# A minibinder sheet against leucyl/phenylalanyl-tRNA--protein transferase

Let's begin with the surface the binder covered. On this leucyl/phenylalanyl-tRNA--protein transferase from Balneolaceae, a proline-rich stretch near the N terminus lay beside a helix bearing both hydrophobic and acidic side chains. A 76-residue minibinder laid its strands across the two.

The target sequence: MKSPSPNRIIPPGVLLNGYRQGIFPMSETRDDDSVGWYSARKRGIIPIESFRVSSNVERIIRQDRFECRIDTRFRDVMIACADRDTTWISDLIIDSFEVLHLAGHAHSVEMFNRDGELAGGLYGVSLGAAFFGESMFKEENEADKVALWHCHRILRNNGFELWDTQFYTEHLAQFGCIEISSEEYNARLDKALQKAAKFALPE

The starting binder: MNVNASFDQKKSEFSLSADGIEYTAEERVGPGFKVAIYTSDKSDTTFIFVYDKEDKEGFAFAEDENGQRFVEFEVN

In silico complex, binder last:
Amino acid sequence: MKSPSPNRIIPPGVLLNGYRQGIFPMSETRDDDSVGWYSARKRGIIPIESFRVSSNVERIIRQDRFECRIDTRFRDVMIACADRDTTWISDLIIDSFEVLHLAGHAHSVEMFNRDGELAGGLYGVSLGAAFFGESMFKEENEADKVALWHCHRILRNNGFELWDTQFYTEHLAQFGCIEISSEEYNARLDKALQKAAKFALPE
Amino acid sequence: MNVNASFDQKKSEFSLSADGIEYTAEERVGPGFKVAIYTSDKSDTTFIFVYDKEDKEGFAFAEDENGQRFVEFEVN
């Protein structure tokens, strides 16, 4: 006899299979009990070799204003990313992604200020040598951009080959984000999924 | 495959019995959930057990070459 289907969790394998197919989940509201699965005709990516930040962000990094940790506050990062007037990050997505994270497939990059407070961060999914950047937040100026810089360092040093952003935006263009066709995206995704990479801070 | 999957609330422990195959568990705990991933070098099936700490409910999933499915799961 099969267990009843949980109404609050999308299974990890269902989530990962969506990413393998080039689709991604979004809800309409915070309390939505379902997700839609989306693709983009023109897909946003950040080429790992072309990533850049401003000189102001570089200065903040040199000043050690933020300490980077990974995977210590995953649910808090998701809650912070969902904390807006409108959001596609429902409680269903938060719960499902905590399970995905505990299963080893979702990660958070966390920026702590000198008082030990969570000042910004981002989360995403890691599968093979692909990283799907889902969302980011800041409580202090530039903390999200510093989190992206650390994310890039992880991806570059650990042999990741694809950094997905789902959509191109002018905001992401400042970091090197470009648009590519669905055909080119799927070719890059297939290649990245044939390799392994670990989402961990470099030595 | 005959699978018995459960979570003992007093001990806070998952349990798996699956056709006499030994599985290794890797357990992780977060604010909302406790999770165990069961793998074996004698099976292509991976089990993922989840305990919801707030609702005190459990869920189990199995994945193999044929895809993923829910597994009957008890919270004791």

Every structure here was computed, and every verdict on binding was a prediction drawn from a modeled interface, with nothing measured. Each trial altered the best design so far, which I'll call the incumbent.

## Beside the target's N-terminal stretch

In the first trial, introducing E63R was predicted to lower binding sharply. The binder's Glu63 had only grazed target Gly13, and with arginine there the complex could not be modeled reliably. So faint a contact did little to explain the loss.

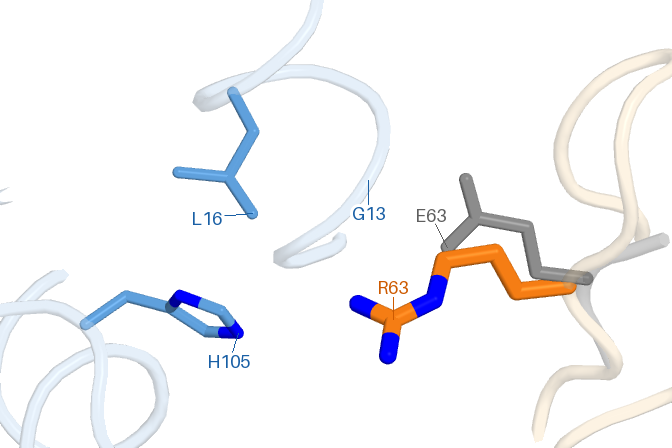
E63R overlaid on the earlier pose near target Gly13, Leu16 and His105, with the old side chain gray, the new one orange and target residues blue. These views use one predicted model apiece and draw its polar contacts as dashes; the discussion ignores those that don't recur across predictions.

Against the target, the F70E variant performed far better than the incumbent in the prediction, and took its place. The binder's Phe70 had brushed target Pro11, while Glu70 held no lasting contact, so the contacts left the gain unexplained. Perhaps an acid suited an exposed spot in the neighborhood of target Arg8.

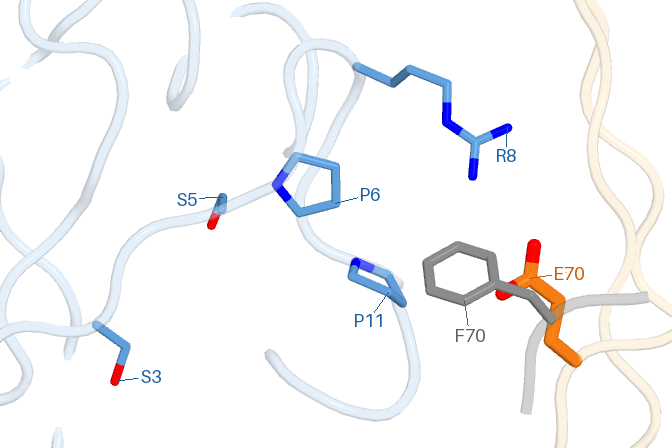
F70E, with target Pro6, Arg8 and Pro11.

## Along the target's helix

Together, F33K, F59D, Q68S and E70Q weakened predicted binding. The binder's Phe33 had nestled among target Ile9, Asp95, Glu98 and Val99, and its Phe59 had also leaned on Ile9. Lys33 and Asp59 formed salt bridges to target Asp95 and Arg8, respectively, but both let go of Ile9. Ser68 lost the hydrogen bond to target Gly13, and the binder shifted. The new charge pairs apparently could not repay those losses.

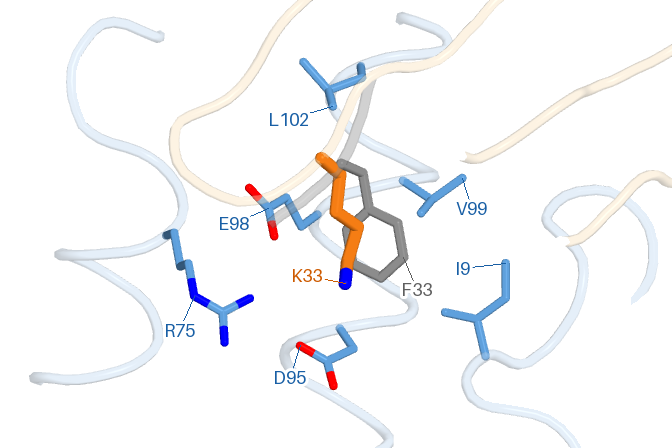
F33K, with target Ile9, Arg75, Asp95, Glu98 and Val99.

Introducing V29L, F33Y, F61M and E70Y was expected to lower binding greatly. On the binder, Tyr33 kept the phenylalanine's contacts and position 29 stayed marginal. Met61 held target Pro11 but lost Pro12, while Tyr70 reached target Pro6. Aromatic rings stack well on prolines, so losing the ring at 61 may have hurt, as may losing the acid at 70.

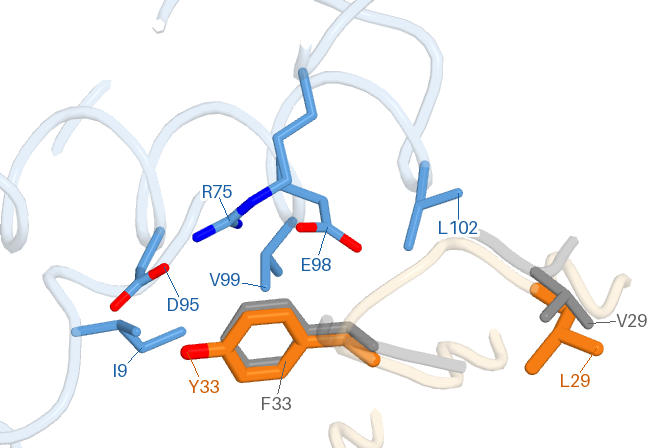
F33Y and V29L, with target Ile9, Glu98, Val99 and Leu102.

The F33V variant performed far worse than the incumbent in the model. Of the ring's target partners, valine retained only Val99. The binder moved, breaking the hydrogen bonds from its Gly32 to target Glu98 and from its Gln68 to target Gly13. I take this to mean that a short side chain could not span the gap between the target's loop and helix.

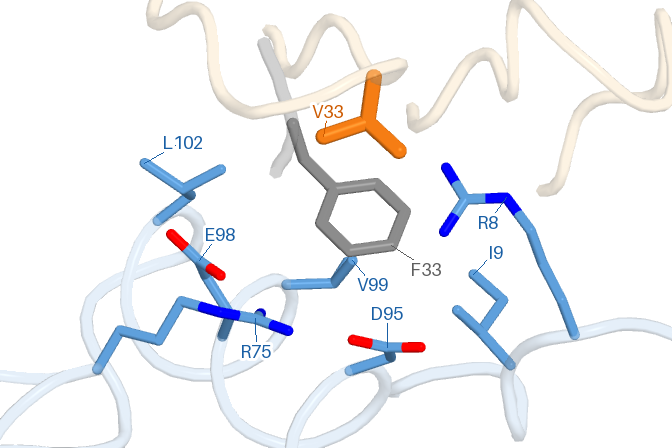
F33V, with target Ile9, Asp95, Glu98 and Val99.

R28D, G30A, P31E and F33Y severely weakened computed binding. The binder's Arg28 had lain against target Leu102 and hydrogen-bonded to its backbone, and its Pro31 had rested on target Arg75. The variant found no dependable placement. Adding acids near an acidic helix was one plausible cause among several.

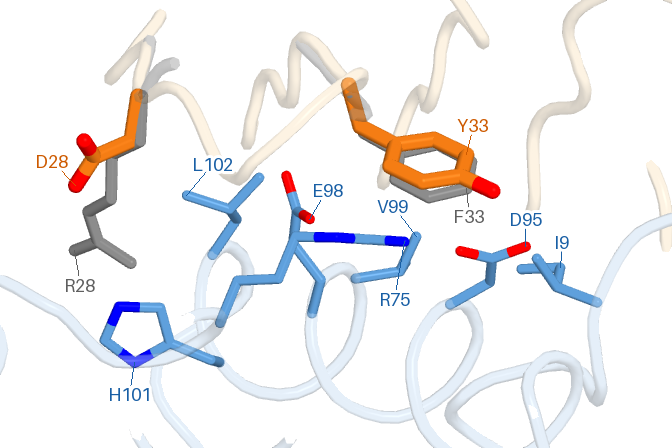
F33Y and R28D overlaid on the earlier pose, with target Asp95, Glu98 and Leu102.

Introducing R28Q alone was predicted to lower binding steeply, and again the binder's position became uncertain. Glutamine can donate a hydrogen bond, but it is shorter than arginine and uncharged. Reach and positive charge probably both mattered at target Leu102, near the end of the helix, where backbone carbonyls tend to be exposed.

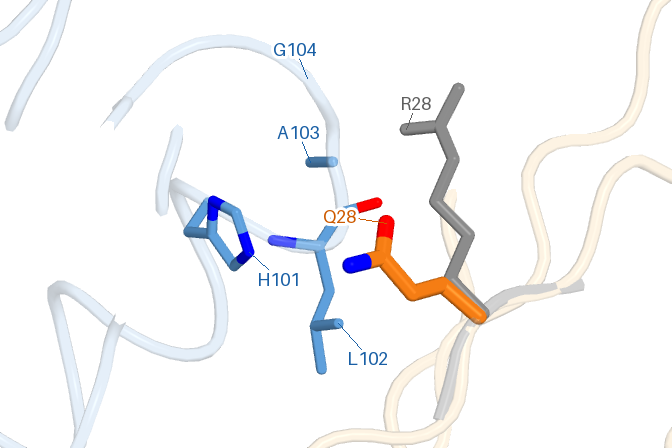
R28Q overlaid on the earlier pose, with target His101, Leu102, Ala103 and Gly104.

## The rim and center of the sheet

Against the target, the E70D variant was predicted to perform on par with the incumbent, so Glu70 stayed. Neither acid held a steady contact, although binder Ile48 now met target Pro12 and binder Phe61 met target Ile9. This fitted the idea that charge mattered more than length at 70.

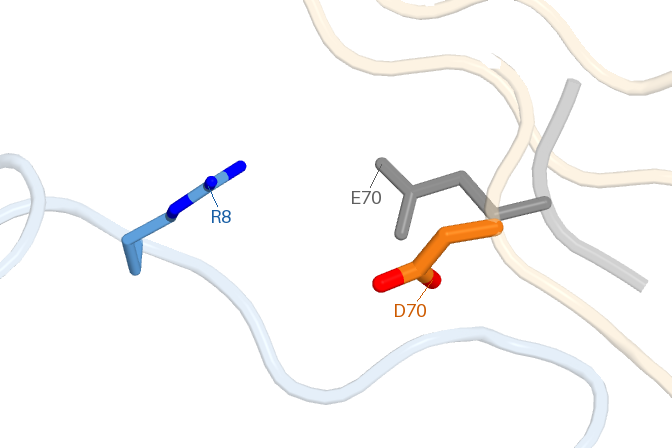
E70D, with target Arg8.

R28W, F33L, F59Q and F61L greatly weakened modeled binding, leaving no trustworthy pose. The binder had given up both the arginine at target Leu102 and the rings covering target Ile9, Pro11 and Pro12, so I can't assign the blame to any one substitution.

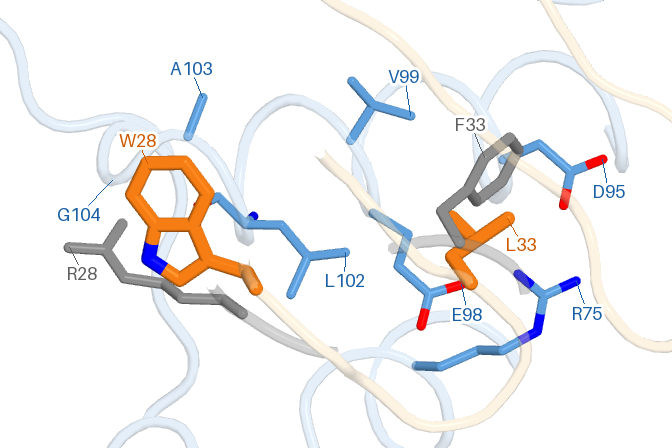
F33L and R28W, with target Glu98, Val99 and Leu102.

Introducing R28W, G30H, F33R and F59I was also expected to lower binding heavily. With no reliable complex, we had only the old contacts to reason from. The binder's Arg28 was gone again, and a charged side chain replaced the ring beside target Ile9 and Val99, probably a poor match for those hydrophobic neighbors.

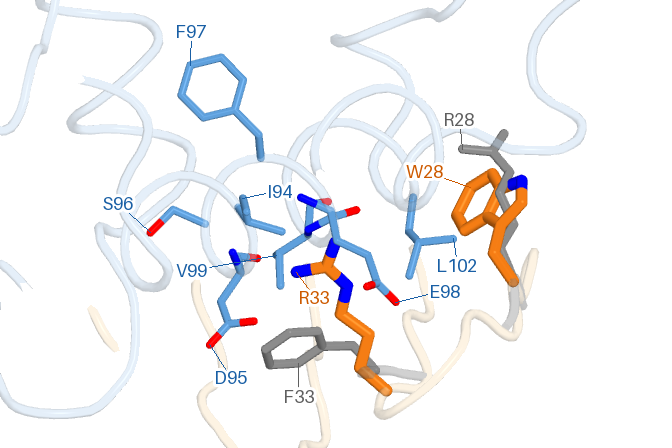
F33R and R28W overlaid on the earlier pose, with target Asp95, Glu98, Val99 and Leu102.

## The binder's loop and neighboring strands

The G32K variant performed better than the incumbent in the prediction and was carried forward. The binder's Gly32 had offered only a backbone hydrogen bond to target Glu98. Lysine kept it, settled against target Arg75 and Asp95, and formed a salt bridge with the latter. Those additions seemingly outweighed the repulsion from Arg75.

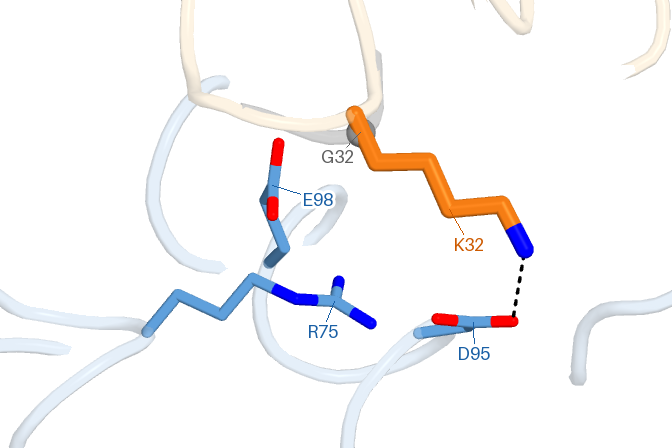
G32K, with target Arg75, Asp95 and Glu98.

F49L had no appreciable effect on predicted binding and was not kept. Neither side chain engaged the target steadily. Side chains alternate faces along a strand, so with binder positions 48 and 50 facing the target, 49 presumably pointed away.

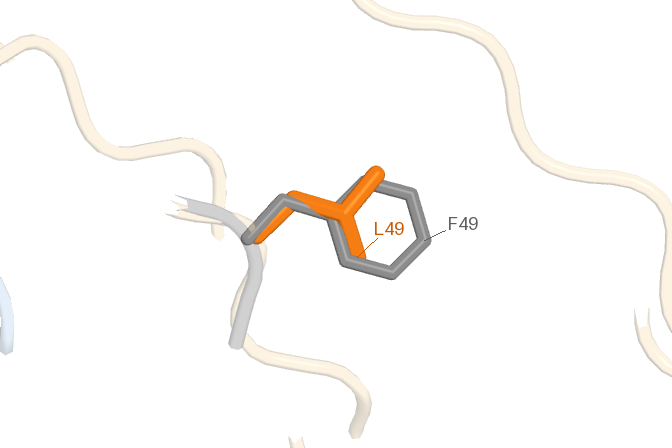
F49L, with no target residue near enough to draw.

Introducing F33Y, I48L, E57Q and F59W was predicted to raise binding, and all four passed into the incumbent. On the binder, Tyr33 preserved the ring's contacts, and Leu48 added target Ala103 to Pro12. Gln57 hydrogen-bonded to the backbone of target Asn7, where glutamate had merely skimmed the loop. Trp59 kept target Ile9 and exchanged Asn7 for Arg8, which also gained a salt bridge with binder Glu70. A closer fit along that loop may have helped, though the credit belonged to the set.

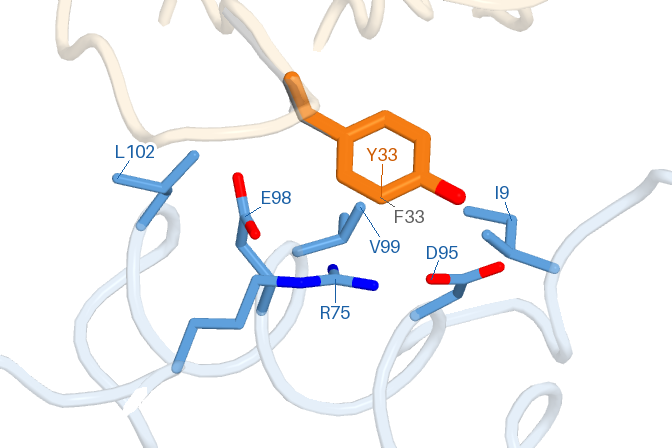
F33Y, with target Ile9, Asp95, Glu98 and Val99.

The Y33F variant performed on par with the incumbent in the model, so tyrosine remained. Both rings touched the same target residues and kept the backbone hydrogen bond to target Glu98. The hydroxyl therefore seemed dispensable, which pointed to the other three substitutions as the source of the preceding gain.

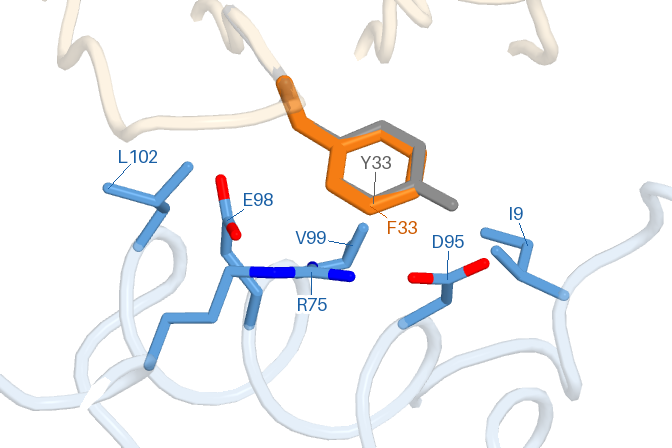
Y33F, with target Ile9, Asp95, Glu98 and Val99.

V29Y, V35F, I37N and E70D together weakened computed binding. The binder's Phe35 reached target Ala103 as well as Leu102, but its Asn37 lost Ala103, its Asp70 lost the bridge to target Arg8, and its Tyr29 stayed peripheral. Binder Leu48 also came away from target Pro12 and Ala103. Added bulk and polarity may have disturbed a snug hydrophobic patch.

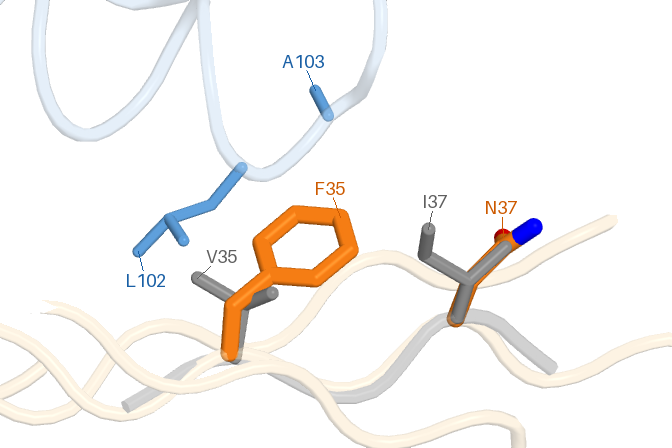
V35F and I37N, with target Leu102 and Ala103.

Introducing R28A, G30S, L48H and Q57V was predicted to lower binding by a wide margin. The binder's Ser30 gained a hydrogen bond to target Glu98, but Ala28 and Val57 could not make the old ones to the backbone of target Leu102 and Asn7. Binder His48 held no steady contact, and the binder's loop lost packing against target Arg75 and Asp95. The new bond was apparently small compensation.

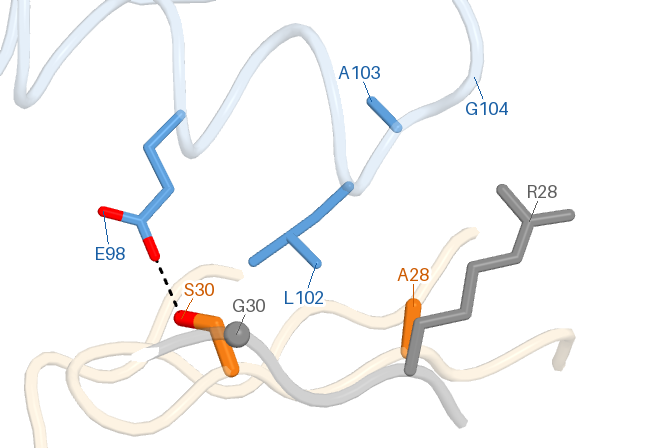
R28A and G30S, with target Glu98, Leu102, Ala103 and Gly104.

## The whole interface

The best design was the one from trial 13, carrying G32K, F33Y, I48L, E57Q, F59W and F70E. It was predicted to bind far better than the start, with a confidently modeled interface.

Its sequence: MNVNASFDQKKSEFSLSADGIEYTAEERVGPKYKVAIYTSDKSDTTFLFVYDKEDKQGWAFAEDENGQREVEFEVN

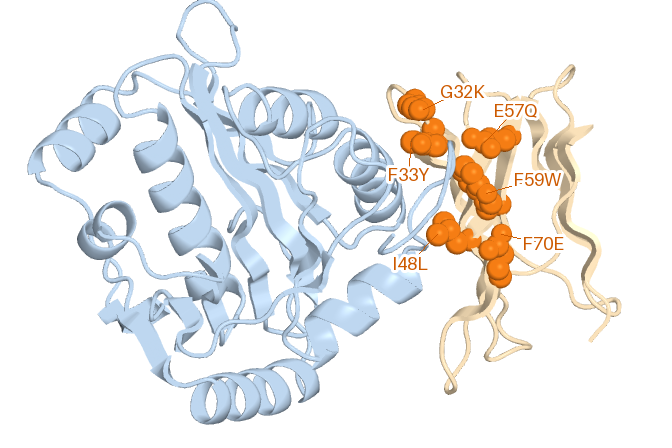
The final complex, with the target pale blue, the binder pale orange and side chains that differ from the start as orange spheres.

So what did this target want? Along its helix, the predictions favored phenylalanine or tyrosine at binder position 33, arginine at 28 to reach the backbone of target Leu102, and lysine at 32 to pair with target Asp95. At the rim, they favored an acid at 70. Single substitutions supported each of these.

More tentatively, since the evidence came from combinations, they favored aliphatic side chains at binder positions 35, 37 and 48, aromatic rings at 59 and 61 over target Ile9 and the nearby prolines, and glutamine at 57 for the backbone of target Asn7. They argued against shrinking the ring at 33, replacing the binder's Arg28, putting arginine at 63, or trading the central hydrophobic packing for salt bridges.